A tyrosine set among glycines on one helix marked the binding site on the target, the acid stress chaperone HdeA from Rhodobacterales. The binder was a 74-residue minibinder with three helices and an arginine-rich N-terminal tail.

Target sequence: MKLVASAALALALTAPQAIAEDLAPDAWVSEASCADVVHRIKNPMDKTGISSPMTALAYVGAIFGYIEGYRAAQDLAITPDEFKKDVLGRCANMPEIPFKTSVEQAASDPA

Starting binder: RRRRRRRSSSEAERRAYEVGYYFKIGFIIIIKKLRGDLSDEDRPILRRFLRRVAKNPDLRAAFAAMVAAVLALL

The two are predicted to dock like this:
């Protein structure tokens, strides 16, 4: 109960702490290829070229949140986990397409 | 039927960005909490996040998926 109950913790307040600069993955997600996404998911703690491990985890959060937000906005019947697996499977099969395209394809043509 | 379906891909993209923003912050804070690394300066950020999640139906609905994803990384 202790750890999981605390899990509702993410921050909407980046301005006072200047966290926004360390969390610039938003721009990255908008332009990421599927190859970039797969690499990040497979290496969630890899901080190569990143200022801290916390920023590396921000990329994973942004990826998973994008997928879930798209699923919810389209009101899809597929479960969150199945939709995520579908998107990531498409990315593994087509590494050169934009990540956002794989999300749109999964939403339009669910497996 | 009160629920509204989002059909526009541009509207869905906007919502996906919003949830992505909350998830990226959520991954950091949840990991810090689990590792005992939360600082005093993180506490007001945590309080505001919890308030916003409680008020946002999309985030409430997605929250279990976020927690499960964080736990899978640990």
């Amino acid at each position: 109960m202790k750890l999981v109950a605390s899990a509702a913790l993410a921050l909407a307040l980046t301005a006072p702490q200047a966290i926004a600069e360390d969390l610039a993955p938003d721009a990255w997600v908008s332009e990421a290829s599927c190859a970039d996404v797969v690499h990040r998911i497979k290496n969630p703690m890899d901080k190569t070229g990143i200022s801290s491990p916390m920023t590396a985890l921000a990329y994973v959060g942004a990826i998973f949140g994008y997928i879930e937000g798209y699923r919810a906005a389209q009101d899809l019947a597929i479960t969150p986990d199945e939709f995520k697996k579908d998107v990531l499977g498409r990315c593994a099969n087509m590494p050169e397409i934009p990540f956002k395209t794989s999300v749109e394809q999964a939403a339009s043509d669910p497996a | 039927r009160r629920r509204r379906r989002r059909r526009s891909s541009s509207e869905a993209e906007r919502r996906a960005y919003e949830v992505g923003y909350y998830f990226k912050i959520g991954f950091i804070i949840i990991i810090k909490k689990l590792r005992g690394d939360l600082s005093d300066e993180d506490r007001p950020i945590l309080r505001r996040f919890l308030r916003r999640v409680a008020k946002n139906p999309d985030l409430r609905a997605a929250f279990a998926a976020m927690v499960a994803a964080v736990l899978a990384l640990l």

All structures and outcomes came from computation rather than experiment. Each trial introduced substitutions into the reference, meaning the best binder so far, and was compared with it.

Trial 1 changed isoleucine 25 to glutamate and isoleucine 30 to leucine, and predicted engagement with the target faded. Neither first-helix position held a steady contact before or after. The cost was perhaps indirect, since the binder shifted and its Lys24 lost a salt bridge to target Asp26.

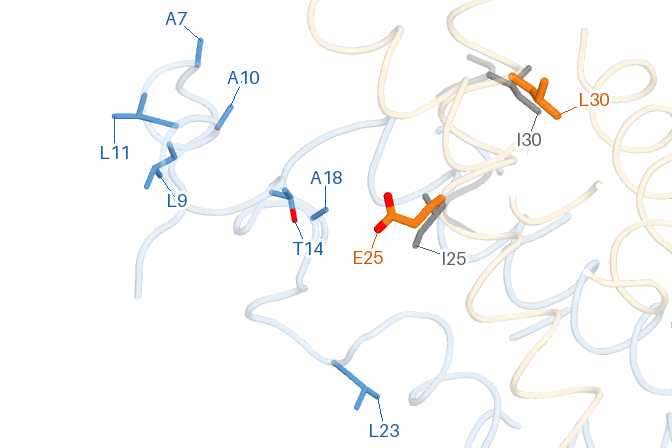
Isoleucine 25 to glutamate and isoleucine 30 to leucine, old side chains gray and new orange, with target residues including Leu11 and Leu23 blue. Each close-up shows one of several predicted models, with close polar atoms joined by dashes; the text follows the consensus of the predictions, so the two can differ.

In trial 2, alanine 16 to serine and valine 19 to serine made the binder far inferior in predicted binding. The original first-helix pair had covered target Gly65, Tyr66, Gly69 and Tyr70, and the variant could not be placed reliably. Hydroxyls are probably costly to bury against such a surface.

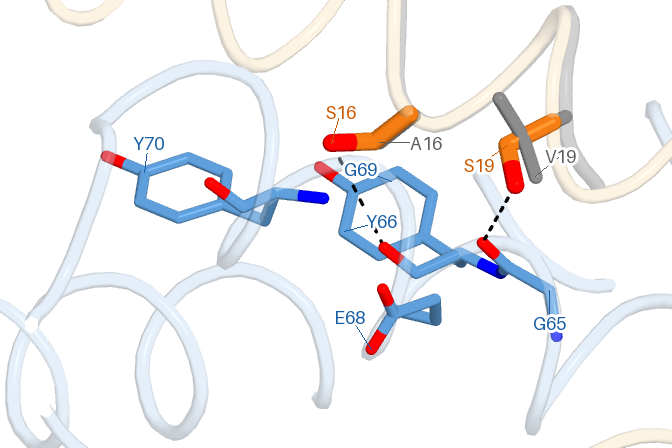
Alanine 16 to serine and valine 19 to serine, with target Gly65, Tyr66, Gly69 and Tyr70.

Carrying arginine 7 to glutamine, glycine 20 to phenylalanine, glutamate 41 to aspartate and leucine 73 to phenylalanine, the trial 3 binder was predicted to bind far worse. No dependable complex emerged. Binder Gly20 had grazed target Gly61, Ala62, Gly65 and Tyr66, so a ring there plausibly lacked room, although it was not tested alone.

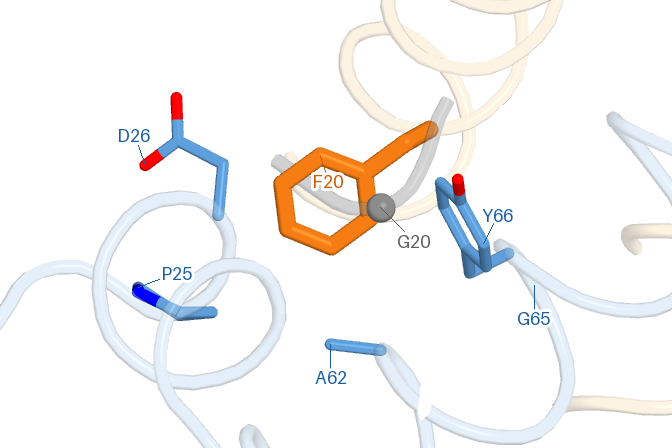
Glycine 20 to phenylalanine, with target Ala62, Gly65 and Tyr66.

With serine 9 to arginine and phenylalanine 27 to tyrosine in trial 4, the modelled hold was looser than the reference's. Binder Arg9 gained a salt bridge to target Glu104. However, the ring at 27 traded target Val60 and Phe64 for Ala58, suggesting that the hydroxyl suited this nonpolar patch poorly.

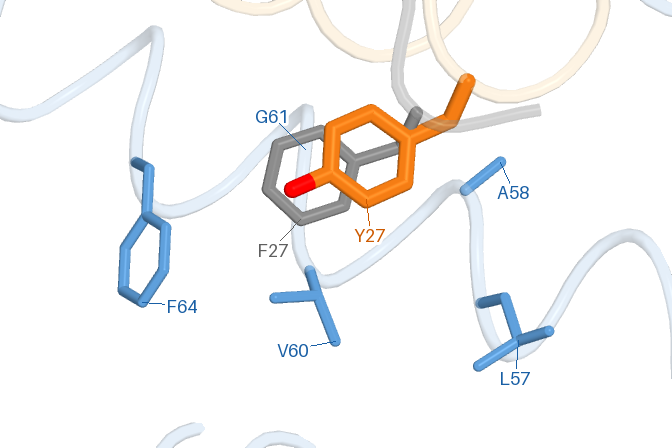
Phenylalanine 27 to tyrosine, with target Ala58, Val60, Gly61 and Phe64.

Trial 5 combined tyrosine 17 to glutamate, isoleucine 30 to alanine, isoleucine 45 to glutamate and phenylalanine 49 to isoleucine, and computed engagement weakened. Position 17 still met target Ser30 and Tyr66, but binder Phe27 slipped off target Val60 and Gly61. The other three positions lacked steady contacts and may have supported the binder's fold.

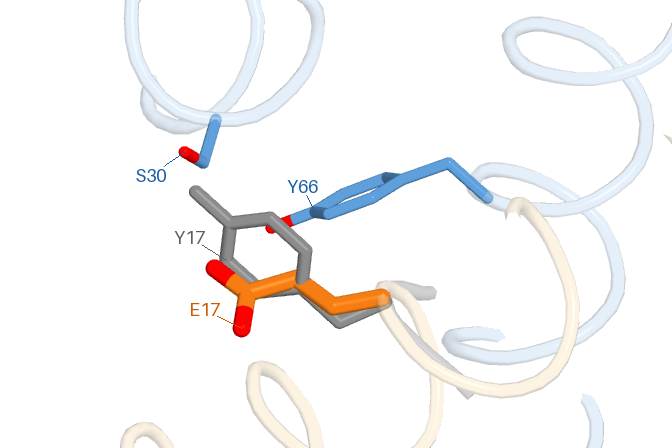
Tyrosine 17 to glutamate, with target Ser30 and Tyr66, the old binder overlaid on the new pose.

In trial 6, arginine 7 to leucine, tyrosine 21 to phenylalanine, lysine 32 to isoleucine and leucine 71 to tryptophan left predicted binding far inferior. Binder Lys32 had rested on target Met54, while the others had made glancing contact at most. Those contacts did not explain why the variant's placement became uncertain.

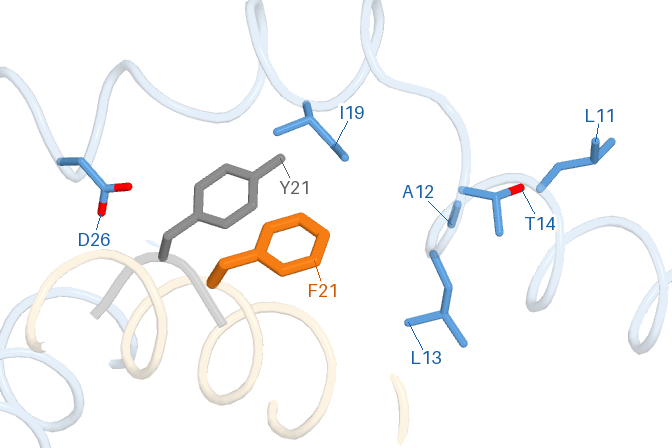
Tyrosine 21 to phenylalanine, with target Ile19 and Asp26.

Carrying lysine 24 to proline, isoleucine 25 to leucine, phenylalanine 27 to tyrosine and leucine 46 to alanine, the trial 7 binder was expected to bind much worse. It found no convincing position. Proline could not replace the lysine's salt bridge to target Asp26 and, lacking a backbone amide hydrogen, may have disrupted the first helix.

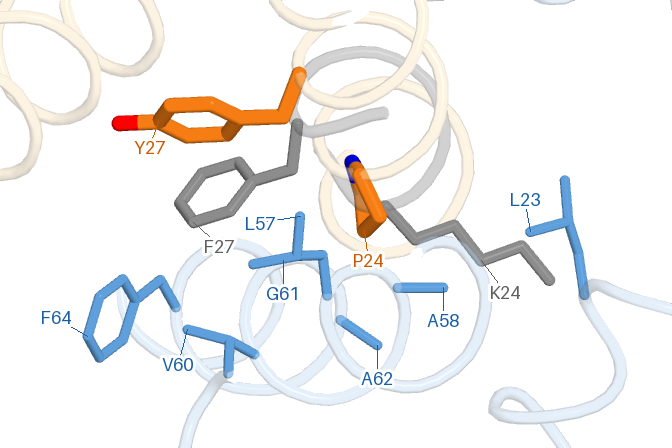
Lysine 24 to proline and phenylalanine 27 to tyrosine, overlaid on the earlier pose, with target Ala58, Gly61 and Phe64.

After alanine 16 to proline, glycine 26 to glutamate, phenylalanine 27 to lysine and phenylalanine 49 to leucine in trial 8, the modelled hold was far looser. The complex was poorly defined. Likely liabilities were a helix-breaking proline opposite target Gly69 and a charge where the ring had met target Val60 and Phe64.

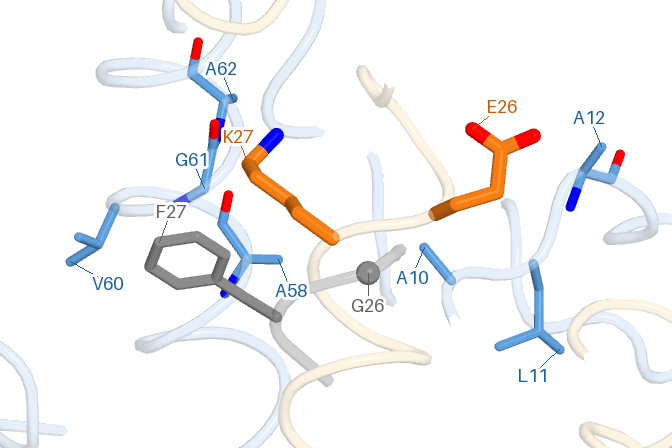
Phenylalanine 27 to lysine and glycine 26 to glutamate, overlaid on the earlier pose, with target Val60 and Gly61.

Trial 9 changed arginine 15 to threonine and alanine 16 to leucine, and predicted engagement fell sharply. The arginine had leaned on target Ala73, and the alanine had nestled against target Tyr66, Gly69 and Tyr70. No reliable arrangement remained. Alongside the serine and proline variants, this suggested that position 16 needed something small, nonpolar and helix-friendly.

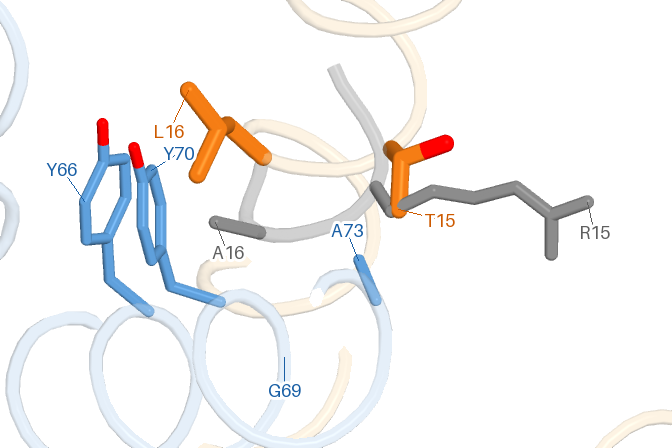
Alanine 16 to leucine and arginine 15 to threonine, overlaid on the earlier pose, with target Tyr66, Gly69, Tyr70 and Ala73.

In trial 10, arginine 3 to glutamate, arginine 7 to glutamine, isoleucine 25 to lysine and leucine 46 to phenylalanine made computed binding inferior. Of these binder residues, only Arg7 had even brushed the target, at Gln74. The variant's position was uncertain, and the contacts offered no explanation.

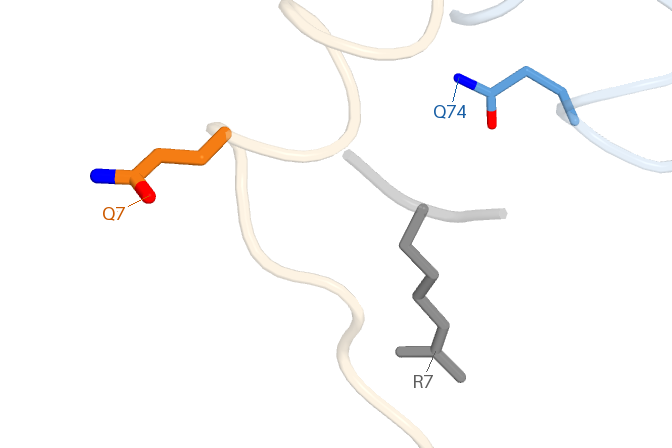
Arginine 7 to glutamine, overlaid on the earlier pose, with target Gln74.

Carrying glutamate 13 to arginine, isoleucine 30 to leucine, lysine 55 to serine and alanine 61 to serine, the trial 11 binder was predicted to bind worse. Only position 13 contacted the target. Reversing its charge turned a possible repulsion from target Glu104 into a salt bridge, but apparently this did not offset losing the bridge to target Lys100 and the packing against target Tyr66.

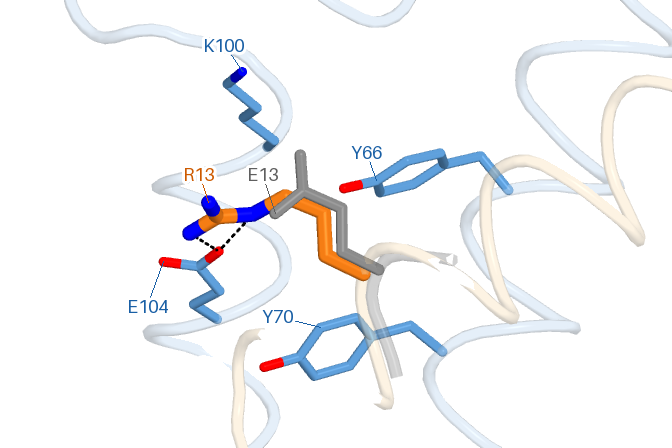
Glutamate 13 to arginine, with target Tyr66, Lys100 and Glu104.

With tyrosine 22 to leucine, phenylalanine 27 to arginine, lysine 33 to aspartate and leucine 50 to methionine in trial 12, the modelled hold was much looser. No trustworthy complex resulted. Of the four, only binder Phe27 had touched the target steadily, so a charge facing that nonpolar patch was again a suspect.

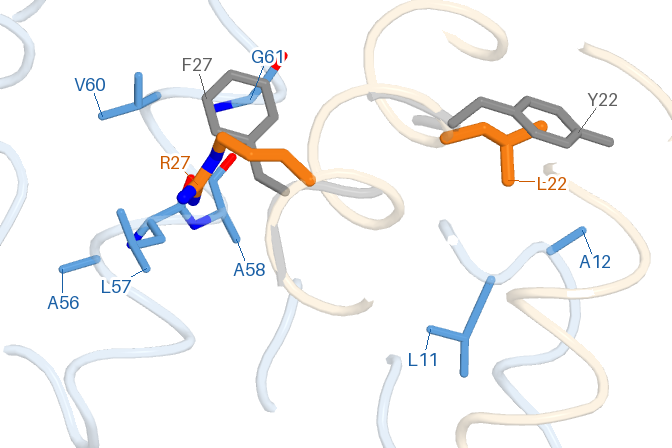
Phenylalanine 27 to arginine and tyrosine 22 to leucine, overlaid on the earlier pose, with target Leu57, Val60 and Gly61.

Trial 13 changed aspartate 58 to glutamate and leucine 59 to threonine, and predicted engagement intensified. Neither third-helix position had held a steady contact. Now the binder's longer Glu58 formed a salt bridge with target Arg71 and touched Pro80, while binder Thr59 hydrogen-bonded to target Glu68. As the binder shifted, its Met66 took over target Gly61 and Phe64, and its Phe27 moved to target Leu57. Recruiting more of the third helix probably explained the gain, and this variant became the reference.

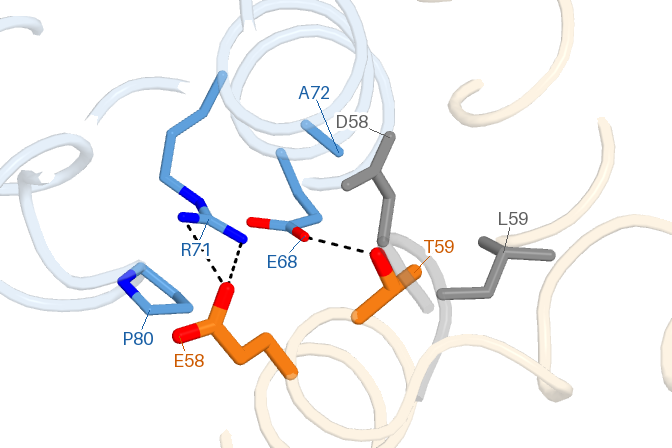
Aspartate 58 to glutamate and leucine 59 to threonine, with target Glu68, Arg71 and Pro80, the old binder overlaid on the new pose.

In trial 14, arginine 1 to asparagine, arginine 3 to tyrosine, tyrosine 17 to leucine and phenylalanine 27 to leucine made predicted binding superior. Both tail positions gained contacts: Asn1 met target Ser108, while Tyr3 hydrogen-bonded to target Tyr70 and lay against Gln74, Leu76, Ala107 and Ser108. Between them, binder Arg2 gained a backbone hydrogen bond with target Ala77 and a salt bridge to Asp86. Binder Leu17 kept only target Tyr66 from the tyrosine's wider contacts, and binder Leu27 stayed on target Leu57. The tail seemed the likelier source of the gain, though nothing isolated it. All four substitutions entered the reference.

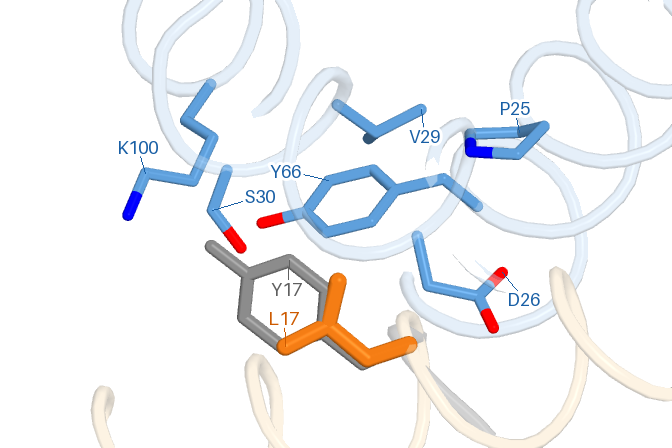
Tyrosine 17 to leucine, with target Pro25, Val29, Ser30, Tyr66 and Lys100.

Carrying arginine 6 to proline and serine 9 to arginine, the trial 15 binder was predicted to bind like the reference, which was retained. Position 6 lost a faint contact with target Gln74, and position 9 pressed closer to target Glu104. The tail's tip lost contacts as binder Arg7 reached target Ala73, perhaps an even exchange.

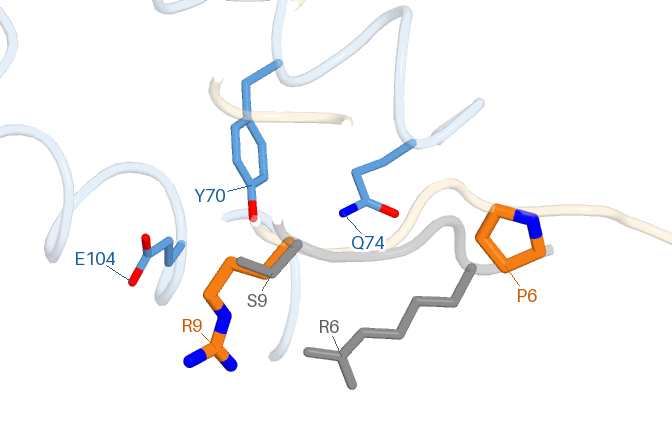
Serine 9 to arginine and arginine 6 to proline, with target Gln74 and Glu104, the old binder overlaid on the new pose.

After tyrosine 3 to glutamate, arginine 4 to glycine, arginine 35 to alanine and aspartate 37 to tryptophan in trial 16, the modelled hold was looser. Position 3 lost all its contacts and position 4 its salt bridge to target Asp75, while the tryptophan merely grazed target Met54. A less positive tail without its ring plausibly fitted this region poorly.

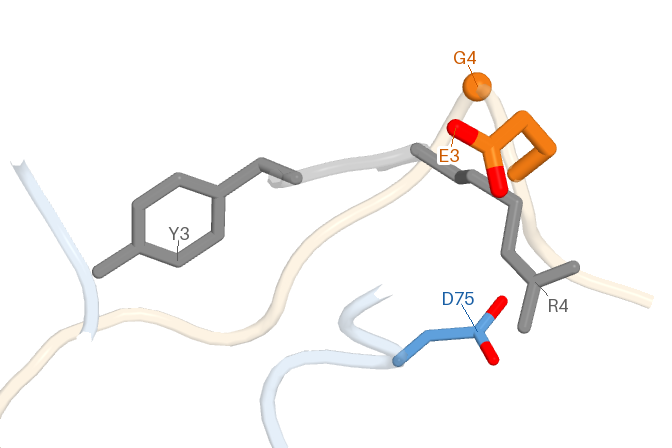
Tyrosine 3 to glutamate and arginine 4 to glycine, with target Asp75, the old binder overlaid on the new pose.

Trial 17 changed arginine 7 to leucine and lysine 24 to alanine, and computed engagement remained steady, so neither was kept. The alanine still met target Ala58 and Gly61 but gave up the salt bridge to Asp26. New packing, of binder Leu7 against target Ala73 and binder Leu17 against target Asp26 and Val29, may have compensated.

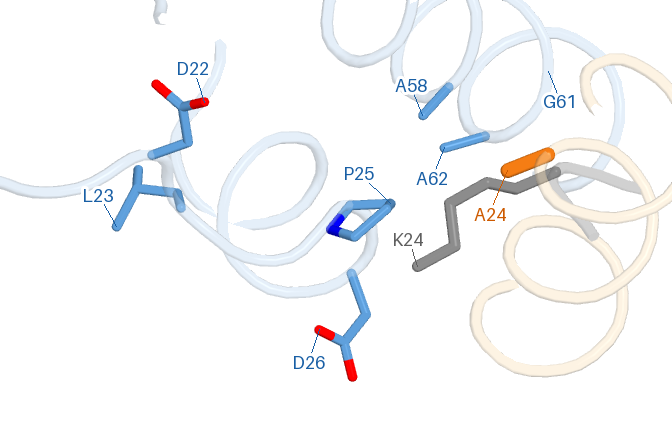
Lysine 24 to alanine, with target Asp22, Asp26, Ala58 and Gly61.

In trial 18, arginine 2 to leucine and leucine 74 to isoleucine left predicted binding on par with the reference, which stood. Position 74 still touched target Met45. Position 2 lost every contact, and binder Tyr3 its hydrogen bond to target Tyr70, suggesting that these tail interactions were worth less than they appeared.

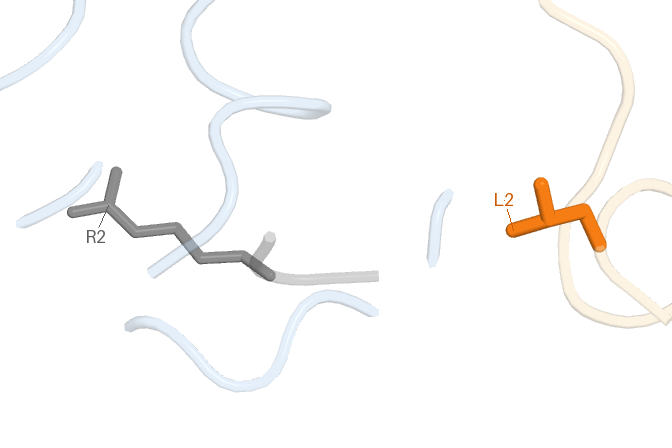
Arginine 2 to leucine, the old binder overlaid on the new pose, with no target residue near enough to draw.

Carrying arginine 7 to glutamine and aspartate 37 to glutamate, the trial 19 binder was expected to bind like the reference and was not adopted. Position 7 kept its backbone hydrogen bond to target Gln74, which apparently did not require arginine, and added contact with target Ala73. Loop position 37 remained outside the interface.

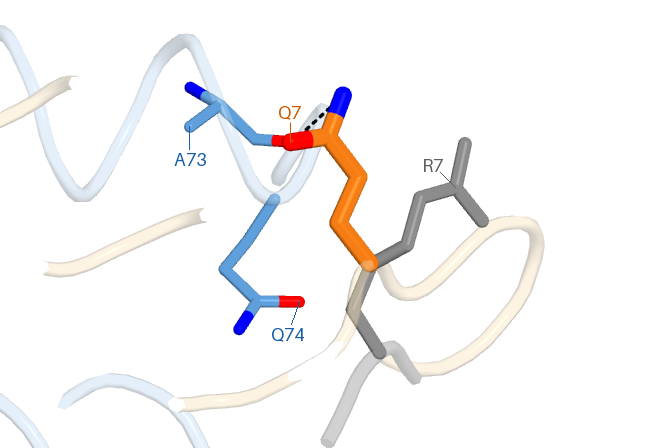
Arginine 7 to glutamine, with target Ala73 and Gln74.

The best design was the trial 14 variant, which included both substitutions from trial 13 and was predicted to bind far better than the start.

Final binder: NRYRRRRSSSEAERRALEVGYYFKIGLIIIIKKLRGDLSDEDRPILRRFLRRVAKNPETRAAFAAMVAAVLALL

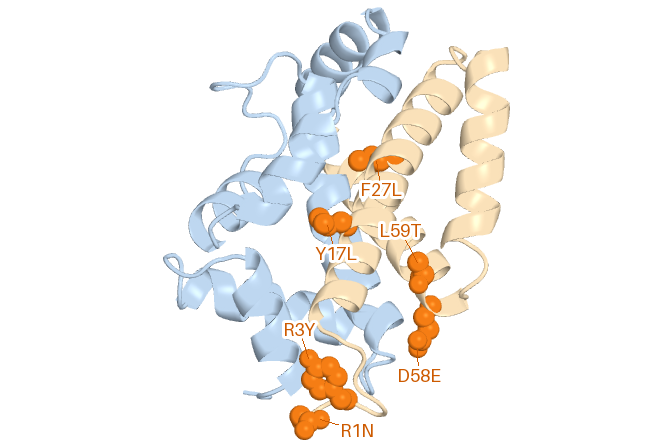
The final complex, target pale blue and binder pale orange, with side chains that differ from the start as orange spheres.

The predictions favored a binder helix lying close along target Gly61, Gly65 and Gly69, with small residues at binder positions 16 and 20, a nonpolar one at 19 and a hydrophobic one at 27. Binder Phe23, never varied, covered the middle of this surface, and binder Glu13 paired with target Lys100. The clearest gain came from binder Glu58 and Thr59 together, facing target Arg71 and Glu68. A tail bearing Tyr3 and Arg4 was also favored, whereas binder Arg2 and Lys24 appeared replaceable. Although every trial combined substitutions, the results argued against proline within the first helix, bulk at 16 or 20, serines at 16 and 19, and a charge or hydroxyl at 27.